Q: How does a nanobody hold a site made mostly of loops, where greasy methionines and leucines lie among charged aspartates and an arginine? The target is an LRAT domain-containing protein from an unclassified Mesorhizobium.

Its sequence, possibly a single domain, is: MENPDREQAVKWLPVDDLPHNPCHVWRVRTDSDFEAVVEGRFVDDDRTLQIQFFGLERISATNDMLGMGMSVKDPSAVPMLDDKAYRWPTLRIENSEWLQSYNSLFGNCSHFVLLSLDCTVEVIARRASAVWLEAETPGKA

The starting nanobody is: EVQLVESGGGLVQAGGSLRLSCVASGITVEDRILAWYRQPPGNERDWVATIYRDYTKYADSVKGRFTVSRDNAKNTLYLQMNSLEPEDTATYYCWDDGSGIWGQGTLVTVSS

Modelled complex:
């Protein structure tokens, strides 16, 4: 760590264990209660990771793959999944430039980044909770 | 040790085509996350395209004109560039996400 005040991506573990494969896609829903629900589907995993954000202030979705299209920082600075050489899909940003760029409404917010093969979702919110949703049985009789 | 060697760059007229190659050693391209970046003269390095298995993604500026692909038998990543524009002039680099290794780059110049 060269400068402790520099923006840094760190691993965030919203559930006890993540698949050792990339996230394919994140899907976003927002509502009027300052909440967002973001759901992720991982390669070779039939479950959905549902993340609920509370005290939502900002949310952004960017067309890229694993953060590569963001061009914000050095692409090699993103933490990796152990043993698989894939980027860690759920990140928290310390010393966030985005969070510092405006006057926070709630205070005590965190900047979360969700990477996938399809998009990057970034969220400024006070907290998050997550659960695995099991795969639905196909609706075919 | 991972090494990536780009080739295929050169001078081409606007509207023309080139195919870039990136030969890898020290990794097997089959199940790697691999990308092309480019650095226009005097500018920062920009993402161009990424491939992982059957998944591909492109920067908006090249979508529909560029195609990333790989040949597992040759351990090689390709970038097919069609309908080239002067704005595509850059040094093109391949990137192996897992190792964090860049190639040395190949220069593409598109004349008007």
């Amino acid at each position: 760590m060269e400068n402790p005040d520099r923006e840094q991506a760190v691993k965030w573990l919203p559930v006890d264990d993540l698949p050792h494969n990339p996230c394919h896609v994140w899907r976003v829903r927002t509502d009027s209660d300052f909440e967002a629900v973001v759901e992720g589907r991982f390669v070779d995993d039939d479950r959905t990771l549902q993340i609920q954000f509370f005290g939502l202030e900002r949310i952004s979705a960017t067309n890229d793959m694993l953060g590569m299209g963001m061009s914000v920082k050095d692409p090699s600075a993103v933490p990796m999944l152990d043993d698989k050489a894939y980027r860690w899909p759920t990140l928290r940003i310390e010393n966030s430039e985005w969070l510092q760029s405006y006057n926070s409404l709630f205070g005590n917010c965190s900047h979360f980044v969700l990477l996938s093969l399809d998009c990057t979702v970034e969220v400024i919110a006070r907290r998050a909770s997550a659960v695995w949703l099991e795969a639905e049985t196909p609706g075919k009789a | 040790e991972v090494q990536l060697v780009e080739s295929g760059g050169g001078l081409v007229q606007a509207g023309g085509s080139l195919r870039l190659s990136c030969v890898a050693s020290g990794i097997t391209v089959e199940d790697r996350i691999l990308a092309w970046y480019r650095q226009p003269p005097g500018n920062e390095r920009d993402w161009v395209a990424t491939i992982y298995r059957d998944y591909t993604k492109y920067a908006d500026s090249v979508k529909g004109r560029f195609t990333v692909s790989r040949d597992n038998a040759k351990n090689t990543l390709y970038l097919q560039m069609n309908s080239l524009e002067p704005e595509d002039t850059a040094t093109y680099y391949c990137w192996d996400d897992g190792s964090g290794i860049w190639g040395q780059g190949t220069l593409v110049t598109v004349s008007s």

A: It has to cover nonpolar surface without leaving buried charges unpartnered. Every structure and binding effect discussed here is computed, not measured. Numbering runs sequentially along each chain, without an antibody scheme.

Q: The binder's Ile33 in CDR1 touches target Leu66 and Tyr86. Its Tyr52 in CDR2 meets Pro22 and Leu117 and hydrogen-bonds to Tyr86. Its Asp97 in CDR3 contacts Met68 and forms a salt bridge with Arg87. What about Ile33 to Val, Tyr52 to Phe and Asp97 to Phe?

A: Predicted binding is reduced, and the variant has no reliable placement on the target. Losing the groups behind the hydrogen bond and salt bridge may contribute.

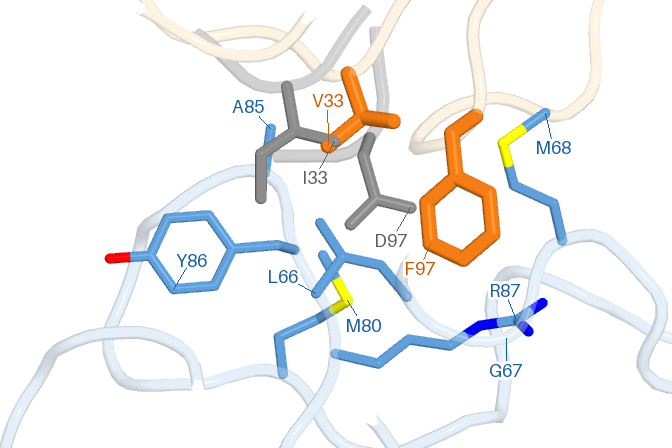
Asp97 to Phe and Ile33 to Val near target Leu66, Met68 and Arg87, with old side chains gray, new ones orange and target residues blue. Throughout, dashed lines are the polar contacts of just the one model drawn; only those that persist from model to model count as bonds in the text.

Q: Binder Tyr55 in CDR2 rests against target His24 and Leu117. What about Tyr55 to Asn, with Ile33 to Leu beside target Leu66 and Tyr86?

A: The pair is expected to hurt. The new contacts are uncertain, but leucine branches differently from isoleucine and may fit less comfortably.

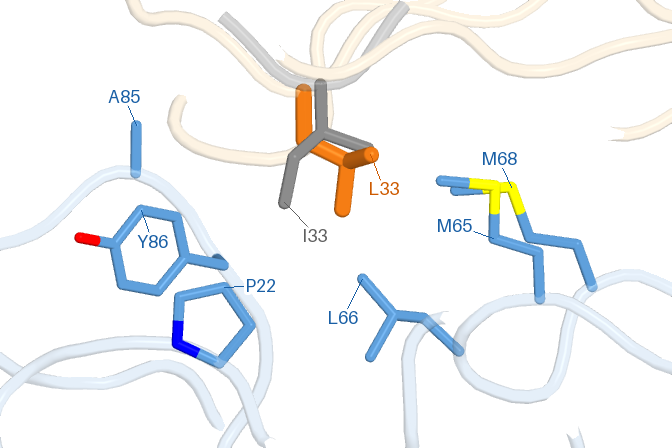
Ile33 to Leu near target Leu66, Met68 and Tyr86.

Q: Suppose the binder takes Tyr52 to Arg and Asp97 to Glu, altering the partners of target Tyr86 and Arg87?

A: That is predicted to diminish binding sharply. No dependable complex emerges, though arginine plausibly brings an unwelcome charge to the nonpolar surface around target Pro22 and Leu117.

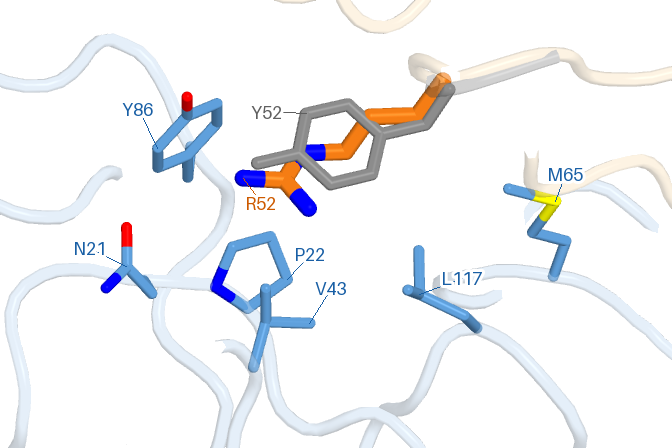
Tyr52 to Arg, laid onto the earlier design's pose, near target Pro22, Tyr86 and Leu117.

Q: And Tyr52 to Ser, Tyr58 to Phe and Gly98 to Asp? Binder Tyr52 bonds to target Tyr86, Tyr58 in CDR2 has no lasting contact, and Gly98 in CDR3 grazes target Met80 and Ala85.

A: Predicted binding is greatly reduced, with the arrangement unresolved. Serine may be too small and polar to replace the ring, and the added charge could also cost something.

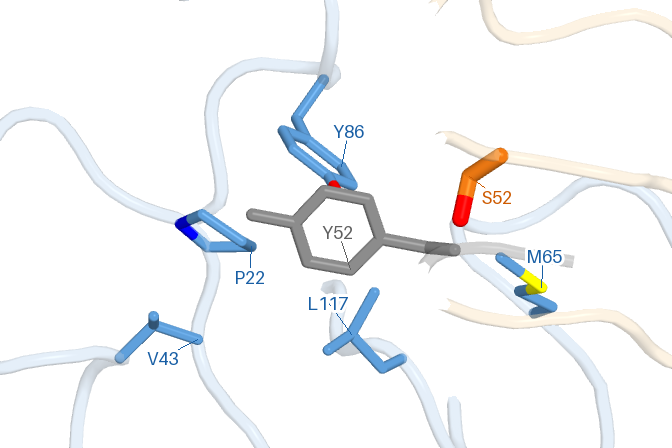
Tyr52 to Ser near target Pro22, Tyr86 and Leu117.

Q: In CDR2, binder Arg53 forms a salt bridge with target Asp44. Binder Lys57 forms one with Asp118, hydrogen-bonds to that residue's backbone and to Asn63, and touches Asp64 and Met65. What do Arg53 to Ile and Lys57 to Arg do?

A: They are expected to reduce affinity, so the starting design remains the current lead. Ile53 finds no stable partner. Arg57 keeps target Met65 and the Asp118 salt bridge but loses the hydrogen bonds, suggesting that charge alone does not reproduce lysine's fit.

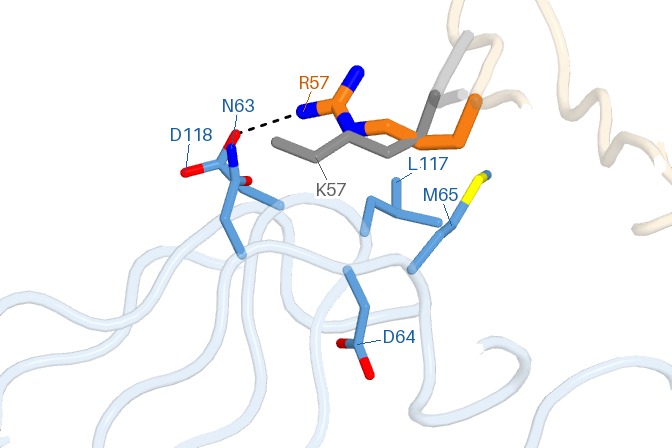
Lys57 to Arg near target Asn63, Met65 and Asp118.

Q: Binder Thr50 in CDR2 touches target Met65 and Met68. What about Thr50 to Ser, with Ile33 to Val beside target Leu66 and Asp97 to Leu at the Arg87 salt bridge?

A: This combination is expected to help and becomes the current lead. Ser50 keeps only Met65, while binder Val33 and Trp95 gain contact with Met68. Leu97 lies against Met68 and Arg87. The salt bridges to target Arg87 and Asp44 disappear, as does Trp95's contact with Ser76. A more nonpolar setting for Met68 may outweigh those losses.

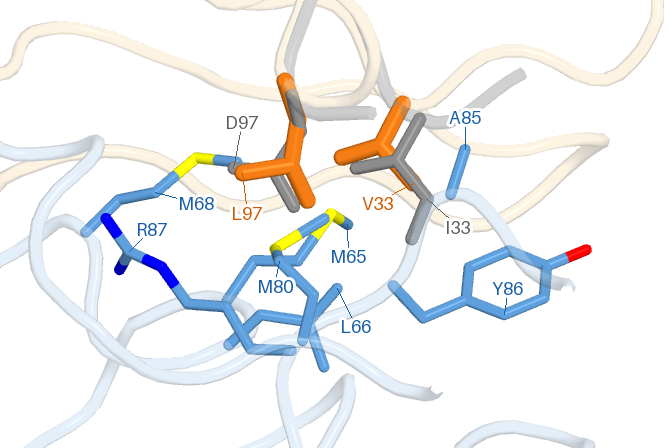
Asp97 to Leu and Ile33 to Val near target Leu66, Met68 and Arg87.

Q: From there, what about Leu97 to Glu, beside target Met68 and Arg87, and Tyr52 to Asn, whose ring now touches Met65 as well as Pro22, Tyr86 and Leu117?

A: They are expected to hurt badly, and the binder's position becomes uncertain. Glutamate could in principle pair with Arg87, but both changes probably sacrifice useful nonpolar contact.

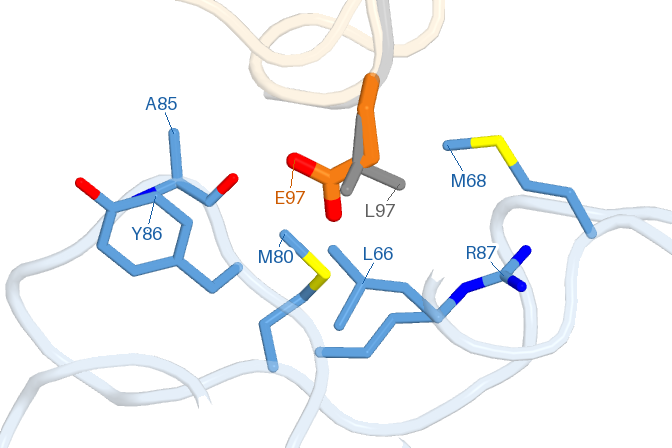
Leu97 to Glu, laid onto the earlier design's pose, near target Met68 and Arg87.

Q: Binder Ser50 meets target Met65, Lys57 pairs with Asp118, and Leu97 touches Met68. How do Ser50 to Asp, Lys57 to Asn and Leu97 to Phe fare?

A: Predicted binding is much reduced, with no trustworthy geometry. Adding a negative charge while removing a positive one may be costly near target Asp64 and Asp118.

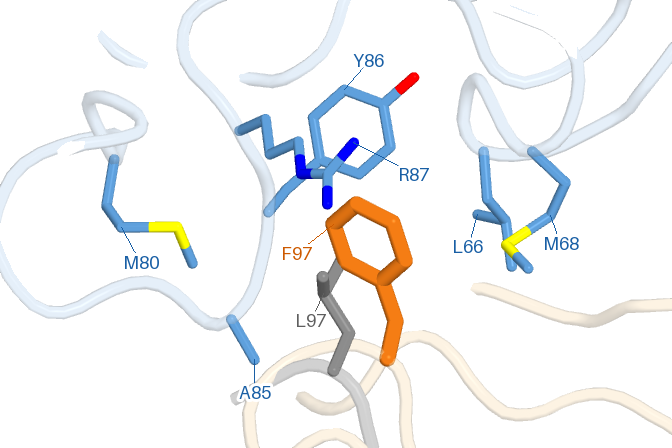
Leu97 to Phe near target Met68, Met80 and Arg87.

Q: What about Tyr52 to Leu and Tyr55 to Ser? Between them, these binder rings contact target Pro22, His24, Met65, Tyr86 and Leu117.

A: The pair is predicted to boost binding and is carried into the current lead. Leu52 touches only Met65, Ser55 just brushes it, and the binder's framework Tyr37 gains contact with target Pro75. The contacts do not readily explain the gain, although smaller side chains might let the nanobody settle differently.

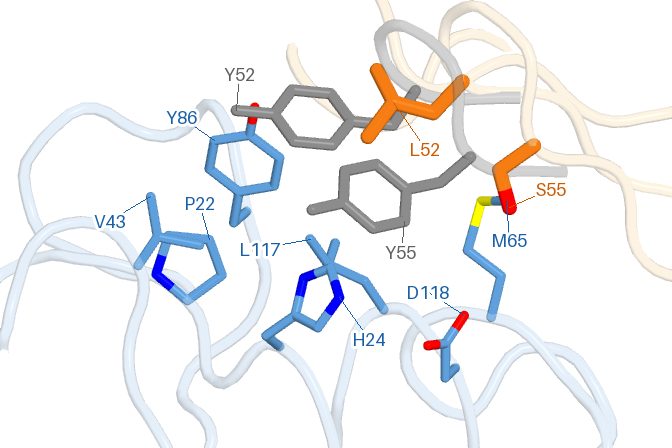
Tyr52 to Leu and Tyr55 to Ser near target His24, Met65, Tyr86 and Leu117.

Q: Binder Val33 contacts target Leu66, Met68 and Tyr86, while Leu52 and Ser55 sit by Met65. What follows from Val33 to Ile, Leu52 to Phe and Ser55 to Tyr?

A: This variant is expected to reduce affinity. Phe52 reaches target Pro22, Tyr86 and Leu117, and Tyr55 reaches His24 and Leu117, but Ile33 misses Met68 and Phe52 misses Met65. The methionine contacts may be worth more than broader coverage.

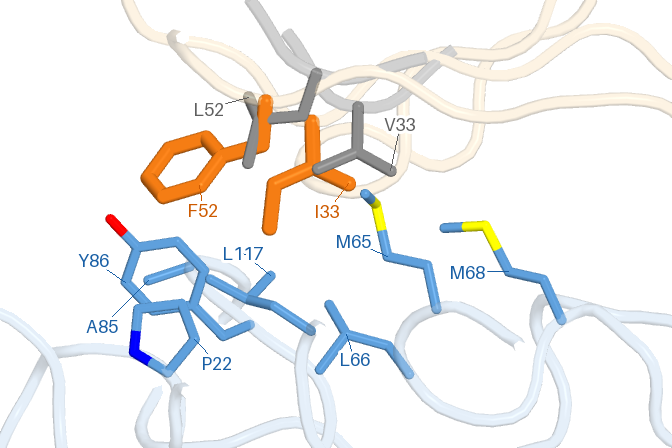
Val33 to Ile and Leu52 to Phe near target Met65, Met68 and Tyr86.

Q: Binder Leu97 now touches target Met68, Met80 and Arg87. What about Leu97 to Phe, with Val33 to Ala at another Met68 contact?

A: Predicted binding is strongly reduced, and the contacts cannot be assigned. Alanine may leave a gap that a rigid ring nearby cannot fill.

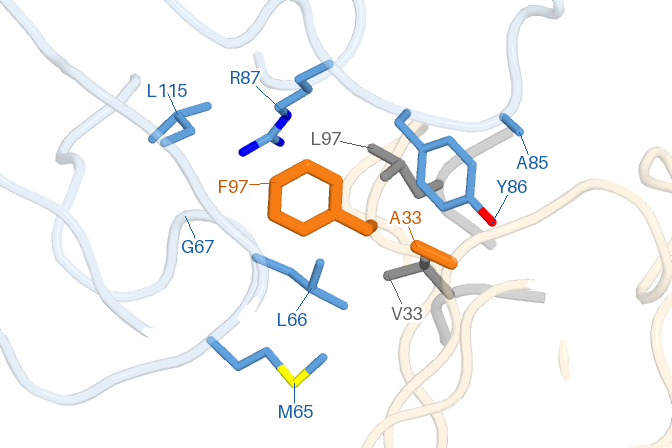
Leu97 to Phe and Val33 to Ala near target Leu66, Tyr86 and Arg87.

Q: And Ser50 to Thr and Ser55 to Phe, both by target Met65, with Leu97 to Tyr against Met68, Met80 and Arg87?

A: Together they are expected to hurt considerably. Thr50 adds target Met68, Phe55 meets His24 and Leu117, and Tyr97 adds Ala85, Tyr86 and a hydrogen bond to the Arg87 backbone. Binder Leu52, however, loses Met65. The extra bulk may disturb the fit, but the contacts leave so large a drop unexplained.

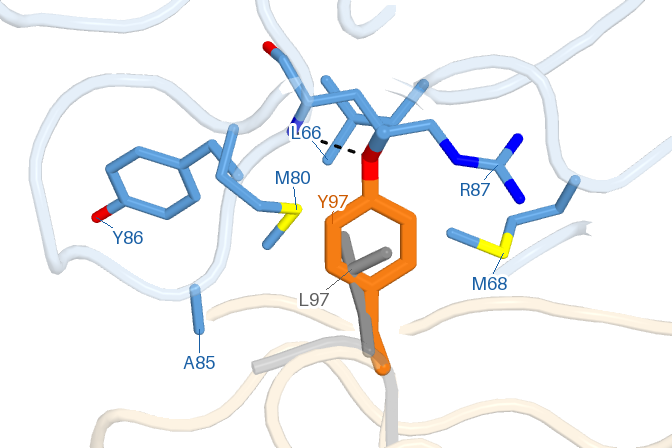
Leu97 to Tyr near target Met68, Ala85, Tyr86 and Arg87.

Q: Binder Val33 and Leu97 share target Met68, and Leu52 touches Met65. What about Val33 to Phe, Leu52 to Phe and Leu97 to Tyr?

A: These are predicted to diminish binding greatly. No clear binding mode appears, perhaps because the rings crowd the surface around the methionines.

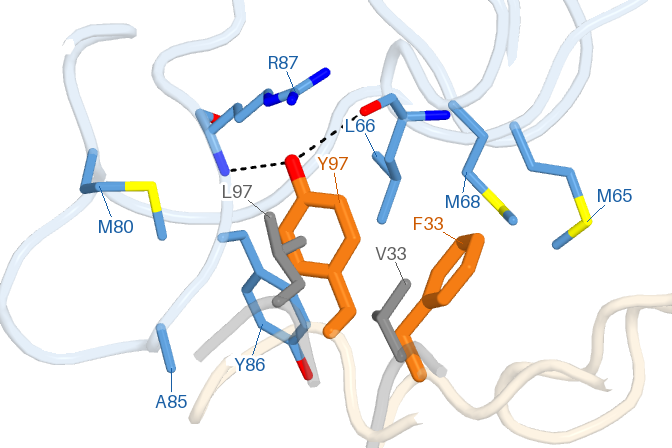
Leu97 to Tyr and Val33 to Phe near target Leu66, Met68 and Tyr86.

Q: Binder Arg32 in CDR1 has no consistent target partner. What if Arg32 to Tyr accompanies Val33 to Ile and Leu97 to Trp, both beside target Met68?

A: Expected affinity is much reduced, and the complex is poorly defined. Tryptophan's size is a plausible cause, though its effect cannot be separated from the others.

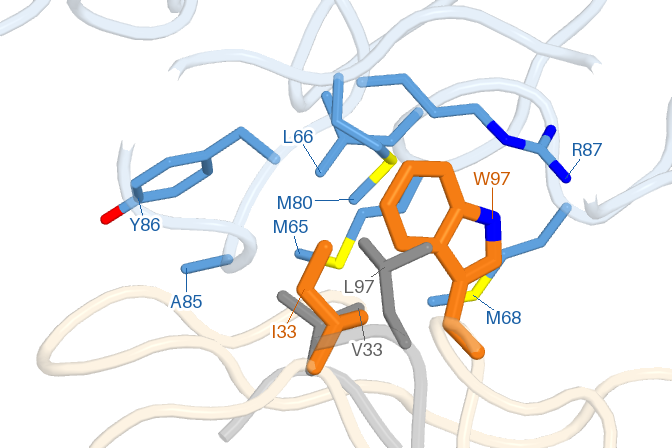
Leu97 to Trp and Val33 to Ile near target Met68, Met80 and Tyr86.

Q: How about Leu52 to Phe at target Met65, with Leu97 to His at Met68, Met80 and Arg87?

A: That is expected to reduce affinity substantially. Phe52 trades target Met65 for Tyr86 and Leu117. His97 keeps leucine's partners, adding Tyr86 and a hydrogen bond to the Ala85 backbone. That bond may not repay the cost of taking a polar ring out of water.

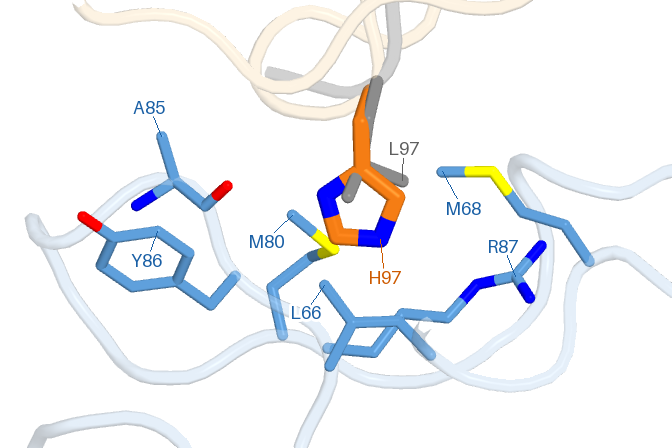
Leu97 to His near target Met68, Ala85 and Arg87.

Q: What about Val33 to Leu, beside target Leu66, Met68 and Tyr86, together with Leu97 to Tyr, beside Met68, Met80 and Arg87?

A: Predicted binding is sharply reduced. Without a reliable structure, crowding around Met68 is only a possible explanation.

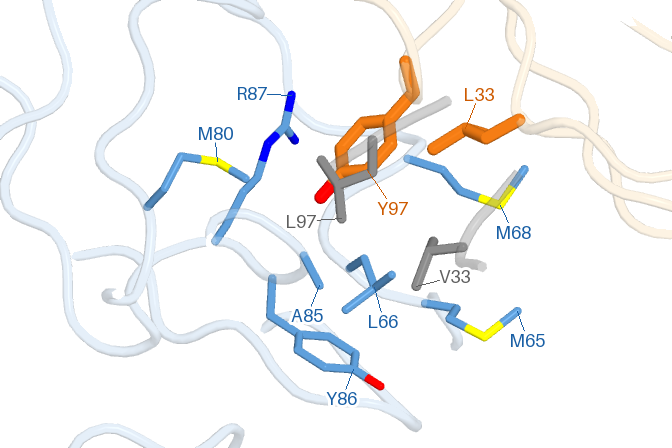
Leu97 to Tyr and Val33 to Leu near target Leu66, Met68 and Arg87.

Q: Binder Ser50 touches target Met65, which its neighbor Ile51 only skims. What do Ser50 to Trp and Ile51 to Leu do alongside Leu97 to Ile at target Met68?

A: They are expected to hurt severely, leaving the placement in doubt. Tryptophan may not fit serine's space, so this says little about Ile97 alone.

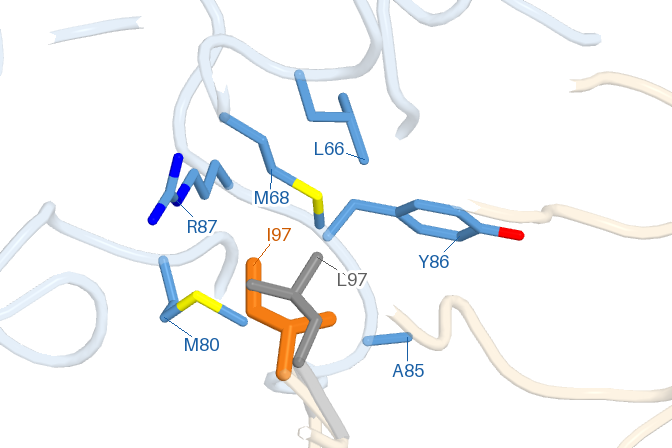
Leu97 to Ile, laid onto the earlier design's pose, near target Met68, Met80 and Arg87.

Q: And Val33 to Phe, by target Leu66, Met68 and Tyr86, with Lys57 to Tyr, where the binder bonds to Asn63 and Asp118?

A: This is predicted to diminish binding steeply, with no convincing complex. Tyrosine cannot form lysine's salt bridge, and phenylalanine may be too large for valine's place.

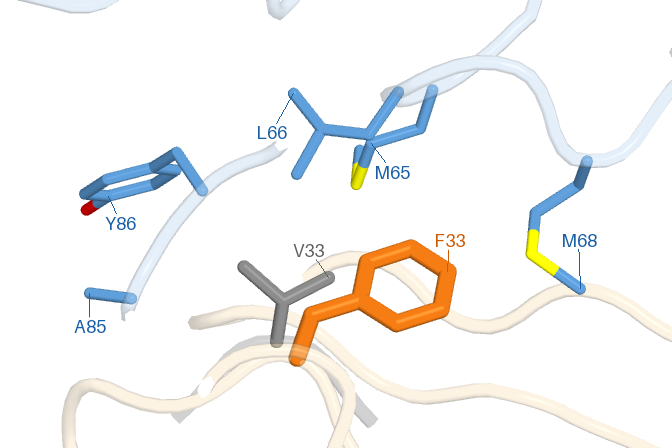
Val33 to Phe near target Leu66, Met68 and Tyr86.

Q: Which design comes out best overall?

A: The current lead, carrying Ile33 to Val, Thr50 to Ser, Tyr52 to Leu, Tyr55 to Ser and Asp97 to Leu. Its predicted binding is greatly improved over the start, and its interface is modelled with moderate confidence.

Its sequence is: EVQLVESGGGLVQAGGSLRLSCVASGITVEDRVLAWYRQPPGNERDWVASILRDSTKYADSVKGRFTVSRDNAKNTLYLQMNSLEPEDTATYYCWDLGSGIWGQGTLVTVSS

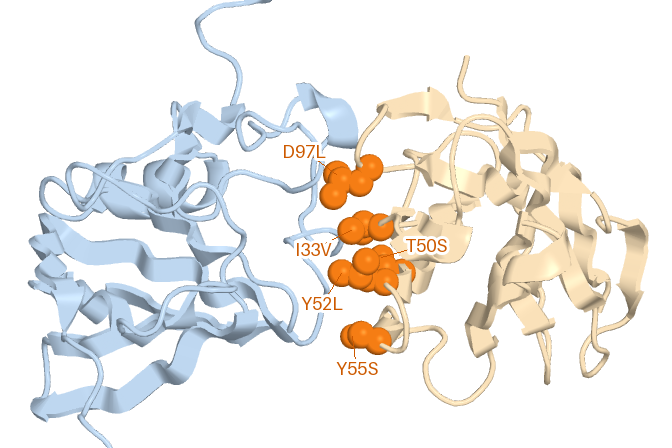
The whole final complex, with the target pale blue, the binder pale orange and side chains that differ from the start as orange spheres.

Q: What does this target want from a binder?

A: The predictions favor modestly sized aliphatic side chains around its methionines: binder Val33 and Leu97 at target Met68, and Leu52 at Met65, with small serines at binder positions 50 and 55. They also favor keeping Lys57 as the polar partner of target Asn63 and Asp118. The binder's Tyr37, Trp95 and Trp102 meet target Pro75, and its Trp47 covers Asp64, Met68 and Gly69, though no variant tests these aromatics.

Every variant combines changes, so preferences at single positions remain inferences. The predictions argue against rings at binder positions 33 and 97, glutamate at 97, charged or small polar residues at 52, bulk or charge at 50, and replacing Lys57. They favor a close fit around the methionines over simply touching more of the target.